Client: Which surface of the target does the binder cover?

Consultant: The target is a diaminobutyrate acetyltransferase from Mycobacteriaceae. The binder covers a patch of aromatic and aliphatic side chains on its helices and strands, bordered by loops carrying acidic residues. All structures and binding effects here are model predictions, not experimental findings.

Client: The target sequence is: MRRPESRDAIAMHQLADATNALDLNSTYAYLLCATDFADTAIVAETGGELSGFITGYHPPTRPDVLFVWQVAVAPRAQGGGLGSAMLDALAARVRNDRRGHPLTVEATVAPSNKTSRALFEAFARRHGVPISEHPHFGAELIGADHDDEPILRIGPITASL

The starting binder, a 92-residue helical miniprotein, is: SVPHQILHIMFKLLQLLGKMLKEGIISQEEYDKYEEEAKQLFEAFKELFERNGTKAEKEAKEILKEFVKIYRKMRKIYKKAKKEAKKKEGGQ

Structure prediction before any mutation:
Amino acid sequence: MRRPESRDAIAMHQLADATNALDLNSTYAYLLCATDFADTAIVAETGGELSGFITGYHPPTRPDVLFVWQVAVAPRAQGGGLGSAMLDALAARVRNDRRGHPLTVEATVAPSNKTSRALFEAFARRHGVPISEHPHFGAELIGADHDDEPILRIGPITASL
Amino acid sequence: SVPHQILHIMFKLLQLLGKMLKEGIISQEEYDKYEEEAKQLFEAFKELFERNGTKAEKEAKEILKEFVKIYRKMRKIYKKAKKEAKKKEGGQ
């Protein structure tokens, strides 16, 4: 597993497109994830092909938070716990890059998205930390017609590295 | 925070544009136009934040308003297209 690079943006886009389970982002979005936000992203390779990725960012005023934007696992790699392995590896790397400072993981997950909720719940259990749900500020930005997408907040993870 | 809201709406907009292109709701030309607008807004935000951090909240709110304006426009087009597609299926 490694940081994405700009050369990965097309492959990340193709993987997201191939899963059909994810809303497709623009190629520019994946380029940003592989450049400006590479330090908060991870890619997994099998046989020189991408088998999965996680994208995220530090909210600009909250460097102790890893906000996870997308988790993608190639259909051929599904069922082996790769999503959980990538999330654990990314969290560990981000904590190490910040010299072991406490880390909180956040994501927006629709209540109906049970697969993603299970991923984050299992992550909280493995790290022995609380998981909680909070209202998301996005409803006022994107209009009243949308389902409320709450924020799942996991942590803080404070154990020594 | 306004900076976090900007990142969030930017990714939501880029996601929506990609979806609209894949579904044939917008042309490649329309997609390129709005992706370029989003890119320019994000570059403006990066410059603003690098120079001022969070101290330029008024200017950051203007960037956020522009992102939201584009997003709401695209969201409206998307909803209309899905409603029309549903009517064709139900009318056949």

Does p.Phe42Tyr in the binder cost us any binding?

Consultant: No, it gains predicted binding. In the binder's second helix, Phe42 rests against target Leu32 and Phe37. Tyrosine keeps those contacts and adds a hydrogen bond to target Asp36, so its hydroxyl probably suits this polar edge. This becomes the parent sequence, the basis for further swaps.

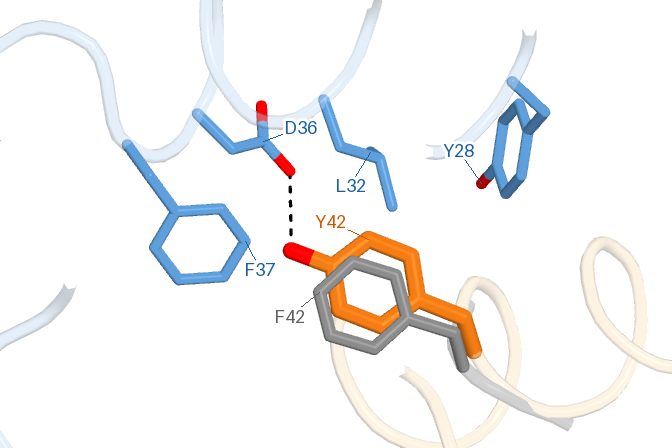
p.Phe42Tyr beside target Leu32, Asp36 and Phe37, with the old side chain gray, the new one orange and target residues blue. Dashes in these pictures mark polar contacts in a single prediction; some don't hold up in repeat predictions, and the text doesn't count them.

Client: Is p.Phe11Lys/p.Gln15Ile better, worse or the same as the parent sequence?

Consultant: Worse, by prediction, so we drop it. Both sit in the first helix. Phe11 nestles among target Cys33, Phe37, Tyr57 and Trp69; lysine keeps only Trp69, hydrogen bonding to its backbone. Ile15 retains target Asp23 but loses glutamine's contacts with Asn25 and Trp69. Vacating the aromatic pocket is a plausible cause, though either swap could contribute.

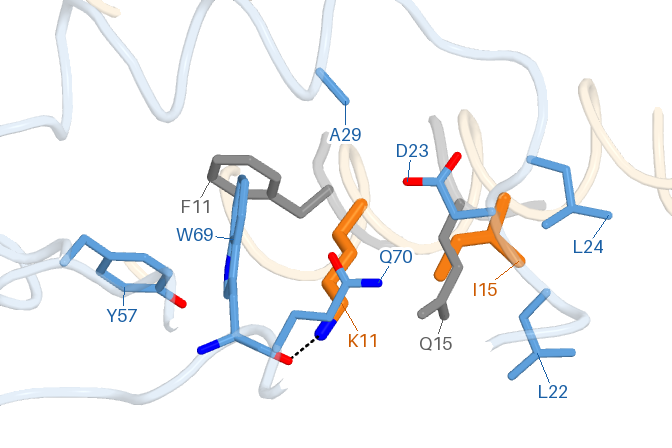
p.Phe11Lys/p.Gln15Ile with target Asp23, Tyr57 and Trp69.

Client: Does p.Phe11Glu/p.Glu43Arg strengthen binding?

Consultant: No, predicted binding gets weaker, and the parent sequence stays. Glu11 hydrogen bonds to target Trp69 but abandons the rest of the pocket. In the second helix, Glu43 only grazes target Tyr28, and arginine finds no lasting partner. Neither swap is isolated, but both candidates with a charge at position 11 suggest that the pocket prefers a hydrophobic ring.

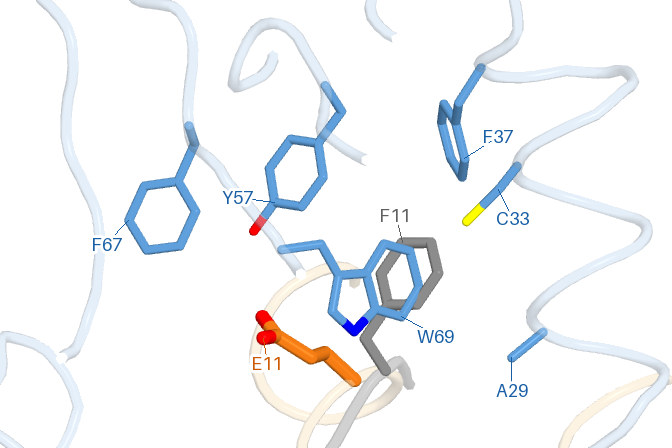
p.Phe11Glu among target Cys33, Phe37, Tyr57 and Trp69.

Client: What does p.Gly18Ala do to the strength of the complex?

Consultant: It strengthens the modelled complex, and we keep it. Gly18, in the first helix, hardly reaches the target's Leu24–Ser26 loop, whereas alanine settles against Asn25 and Ser26. The methyl probably fills a gap and steadies the helix, outweighing losses such as binder Lys19's salt bridge to target Asp23.

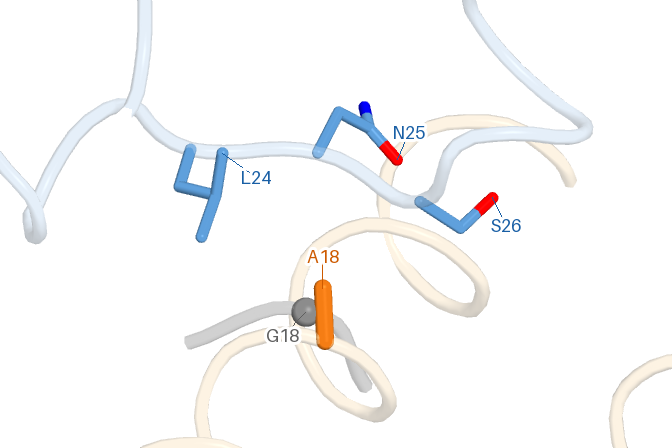
p.Gly18Ala beside target Leu24, Asn25 and Ser26.

Client: Does p.His4Asp cost us anything?

Consultant: No, predicted binding improves, so Asp4 joins the parent sequence. Near the start of the first helix, His4 hydrogen bonds to target Tyr57 and touches Pro59, Phe67 and Phe137. Aspartate trades the aromatic contacts for hydrogen bonds to target Thr61, including its backbone, and a salt bridge to Arg62. A short acid seems to complement this loop.

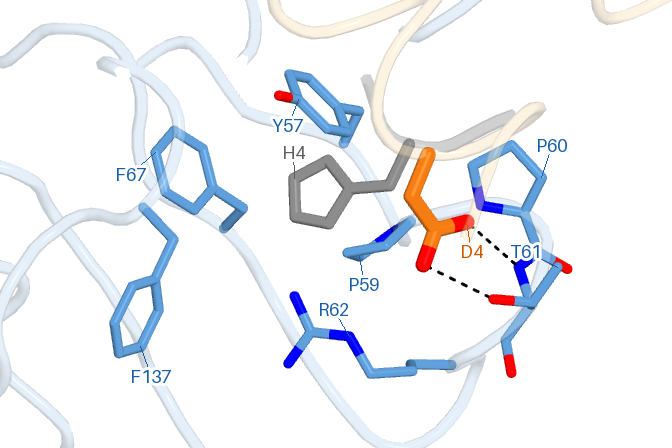
p.His4Asp with target Tyr57, Pro59, Thr61 and Arg62.

Client: How does p.Phe49Trp compare: better, worse or the same?

Consultant: About the same in the predictions, so Phe49 stays. From the second helix it leans on target Pro60. Tryptophan also reaches Thr61, but the smaller ring apparently does enough.

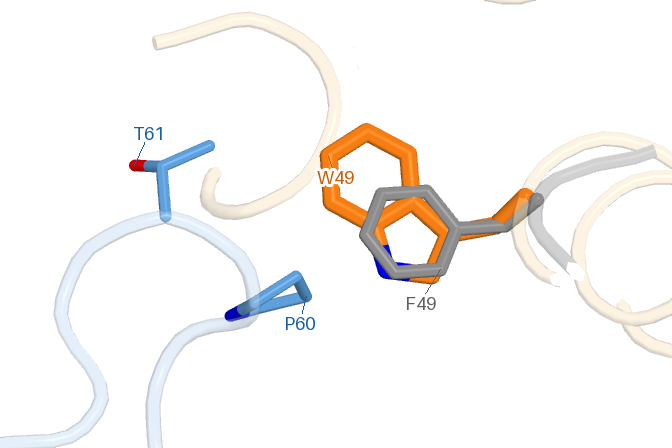
p.Phe49Trp beside target Pro60 and Thr61.

Client: Does p.Leu7Ile strengthen binding?

Consultant: No, computed binding stays about level, and we retain leucine. Both isomers reach target Phe37, Tyr57 and Pro60 from the first helix, suggesting that hydrophobic bulk matters more here than branching.

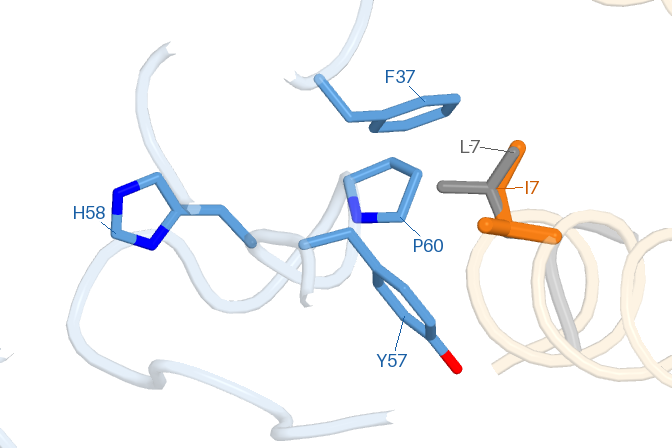
p.Leu7Ile among target Phe37, Tyr57 and Pro60.

Client: What does p.Asp4His/p.Tyr42Phe do to the complex?

Consultant: It weakens the predicted complex, so we discard it. His4 regains target Tyr57 but forfeits the bonds to Thr61 and Arg62, while Phe42 loses target Asp36. This double reversal agrees with the earlier separate gains, without showing which loss matters more.

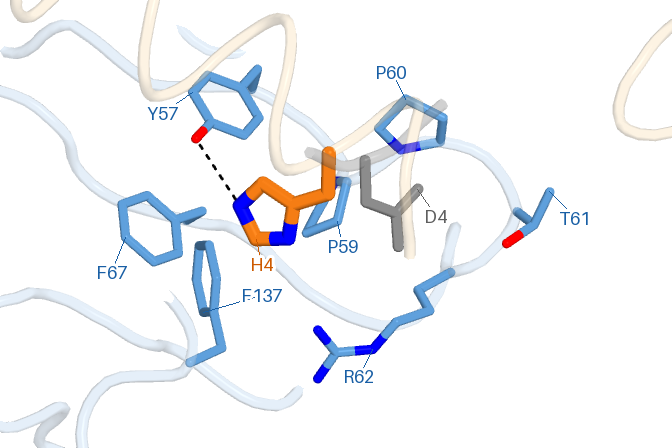
p.Asp4His with target Tyr57, Thr61 and Arg62.

Client: Does p.Tyr42Leu cost us binding?

Consultant: Yes, predicted binding is lost, and Tyr42 stays. Leucine touches only target Leu32, giving up Phe37 and the hydrogen bond to Asp36. With phenylalanine also behind tyrosine, the site appears to reward both reach and a hydroxyl.

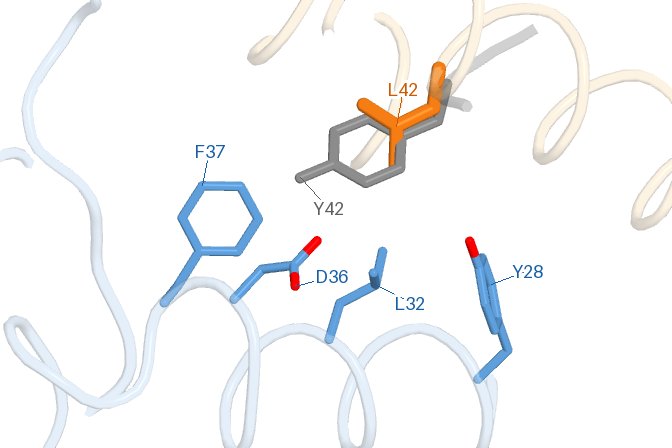
p.Tyr42Leu beside target Leu32, Asp36 and Phe37.

Client: Is p.Lys12Arg better, worse or the same?

Consultant: Much the same, as modelled, so we keep lysine. Either long, positive side chain lies against target Trp69 from the first helix, and arginine picks up no new partner.

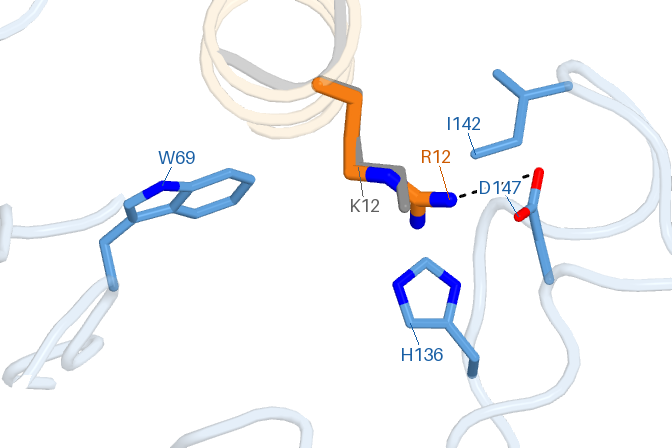
p.Lys12Arg with target Trp69, His136 and Asp147.

Client: Does p.Ala18Val/p.Tyr71Trp strengthen binding?

Consultant: Yes, it strengthens predicted binding, and both swaps enter the parent sequence. Val18 meets target Leu24, Asn25 and Ser26, as alanine does by now, perhaps more snugly. In the third helix, Trp71 keeps tyrosine's contact with target Ile142 and adds a hydrogen bond to its backbone, while binder Arg72 loses its own. Neither swap can take sole credit.

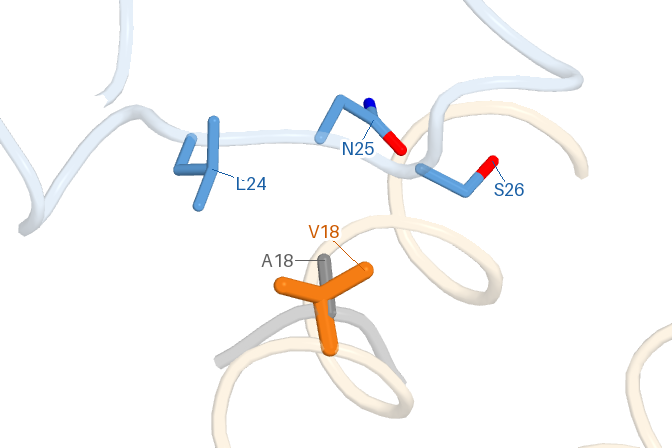
p.Ala18Val beside target Leu24, Asn25 and Ser26.

Client: What does p.Glu35Ala do to the complex?

Consultant: It weakens it in the predictions, so Glu35 remains. This second-helix glutamate merely brushes target Ser26 and Tyr28, and alanine makes no stable contact. Such faint contacts do not really explain the loss.

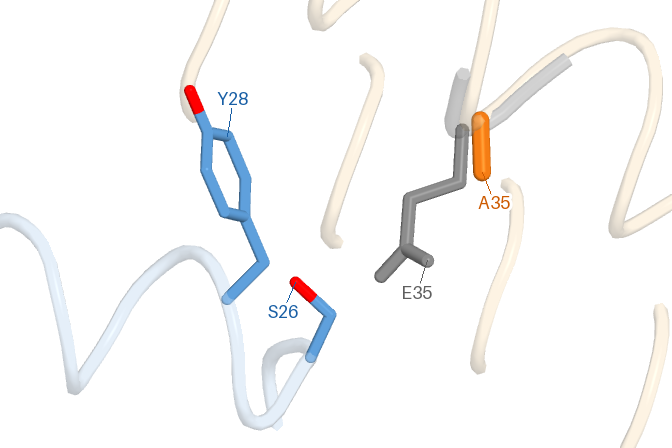
p.Glu35Ala near target Ser26 and Tyr28.

Client: Does p.His8Leu/p.Leu14Val cost us anything?

Consultant: Yes, predicted binding drops, and we keep neither. In the first helix, His8 touches target Trp69 and hydrogen bonds to His136, while Leu14 rests on target Tyr28 and Ala29. Leu8 cannot make that bond, Val14 is shorter, and both only skim the target. Either could be responsible.

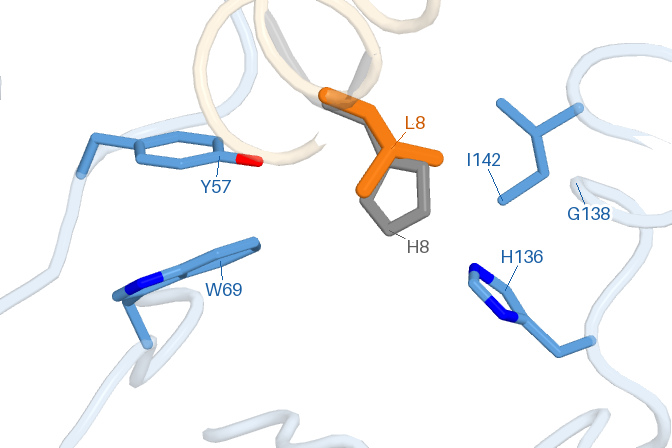
p.His8Leu with target Tyr57, Trp69 and His136.

Client: Is p.Leu14Ile/p.Leu64Arg better, worse or the same?

Consultant: Far worse, by prediction, so the parent sequence stands. Ile14 keeps target Tyr28 but exchanges Ala29 for Asn25. In the third helix, position 64 scarcely meets target Leu141 as either residue. The contacts do not explain so large a drop; branching near the backbone at 14, or a charge at 64, might disturb the binder's own helices.

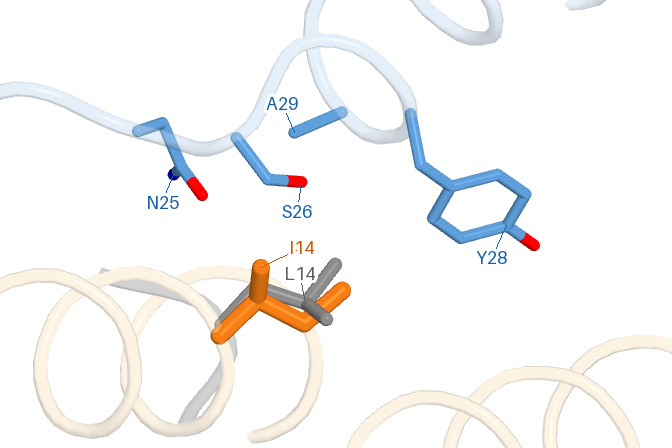
p.Leu14Ile with target Asn25, Tyr28 and Ala29.

Client: Does p.Glu43Asp strengthen binding?

Consultant: No, expected binding stays about the same, and Glu43 is retained. Both acids only graze target Tyr28, so shortening the side chain probably changes little.

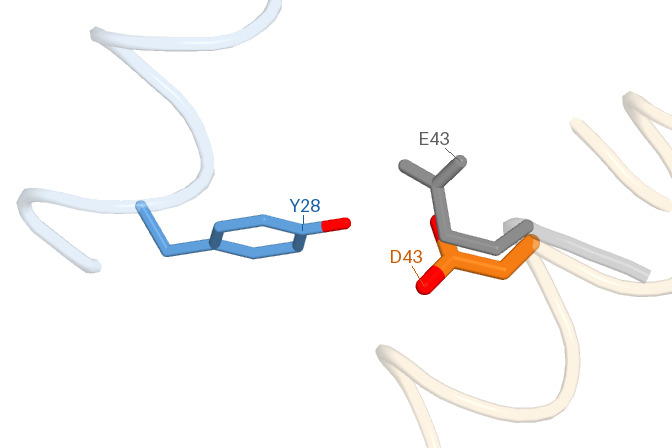
p.Glu43Asp near target Tyr28.

Client: Which design comes out best overall?

Consultant: The one carrying p.His4Asp/p.Gly18Val/p.Phe42Tyr/p.Tyr71Trp. Its predicted binding is far better than the starting design's, and its interface is modelled with confidence.

Its sequence is: SVPDQILHIMFKLLQLLVKMLKEGIISQEEYDKYEEEAKQLYEAFKELFERNGTKAEKEAKEILKEFVKIWRKMRKIYKKAKKEAKKKEGGQ

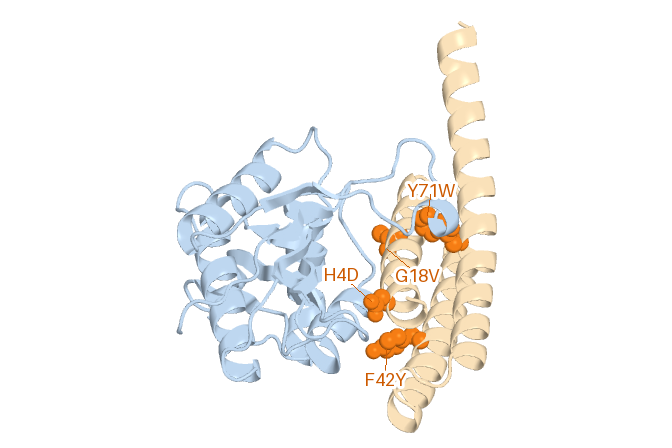
The final complex, with the target pale blue, the binder pale orange and side chains that differ from the start as orange spheres.

Client: What does this target want from a binder?

Consultant: The predictions favor a hydrophobic center with well-matched polar groups around it. Binder Phe11 fills the pocket of target Cys33, Phe37, Tyr57 and Trp69, with leucine or isoleucine alongside at position 7. The clearest gains come from binder Asp4 facing target Thr61 and Arg62, binder Tyr42 reaching target Asp36, and a small hydrophobic side chain at 18 against the target's Leu24–Ser26 loop. Binder Val18 and Trp71, the latter on target Ile142, are supported as a pair.

They also favor leaving binder His8, Gln15, Leu14 and Leu64 alone and avoiding charge at 11, although that evidence comes from paired swaps. Avoid leucine at 42, glycine at 18 and alanine at 35. Conservative swaps at binder positions 12, 43 and 49 make little predicted difference.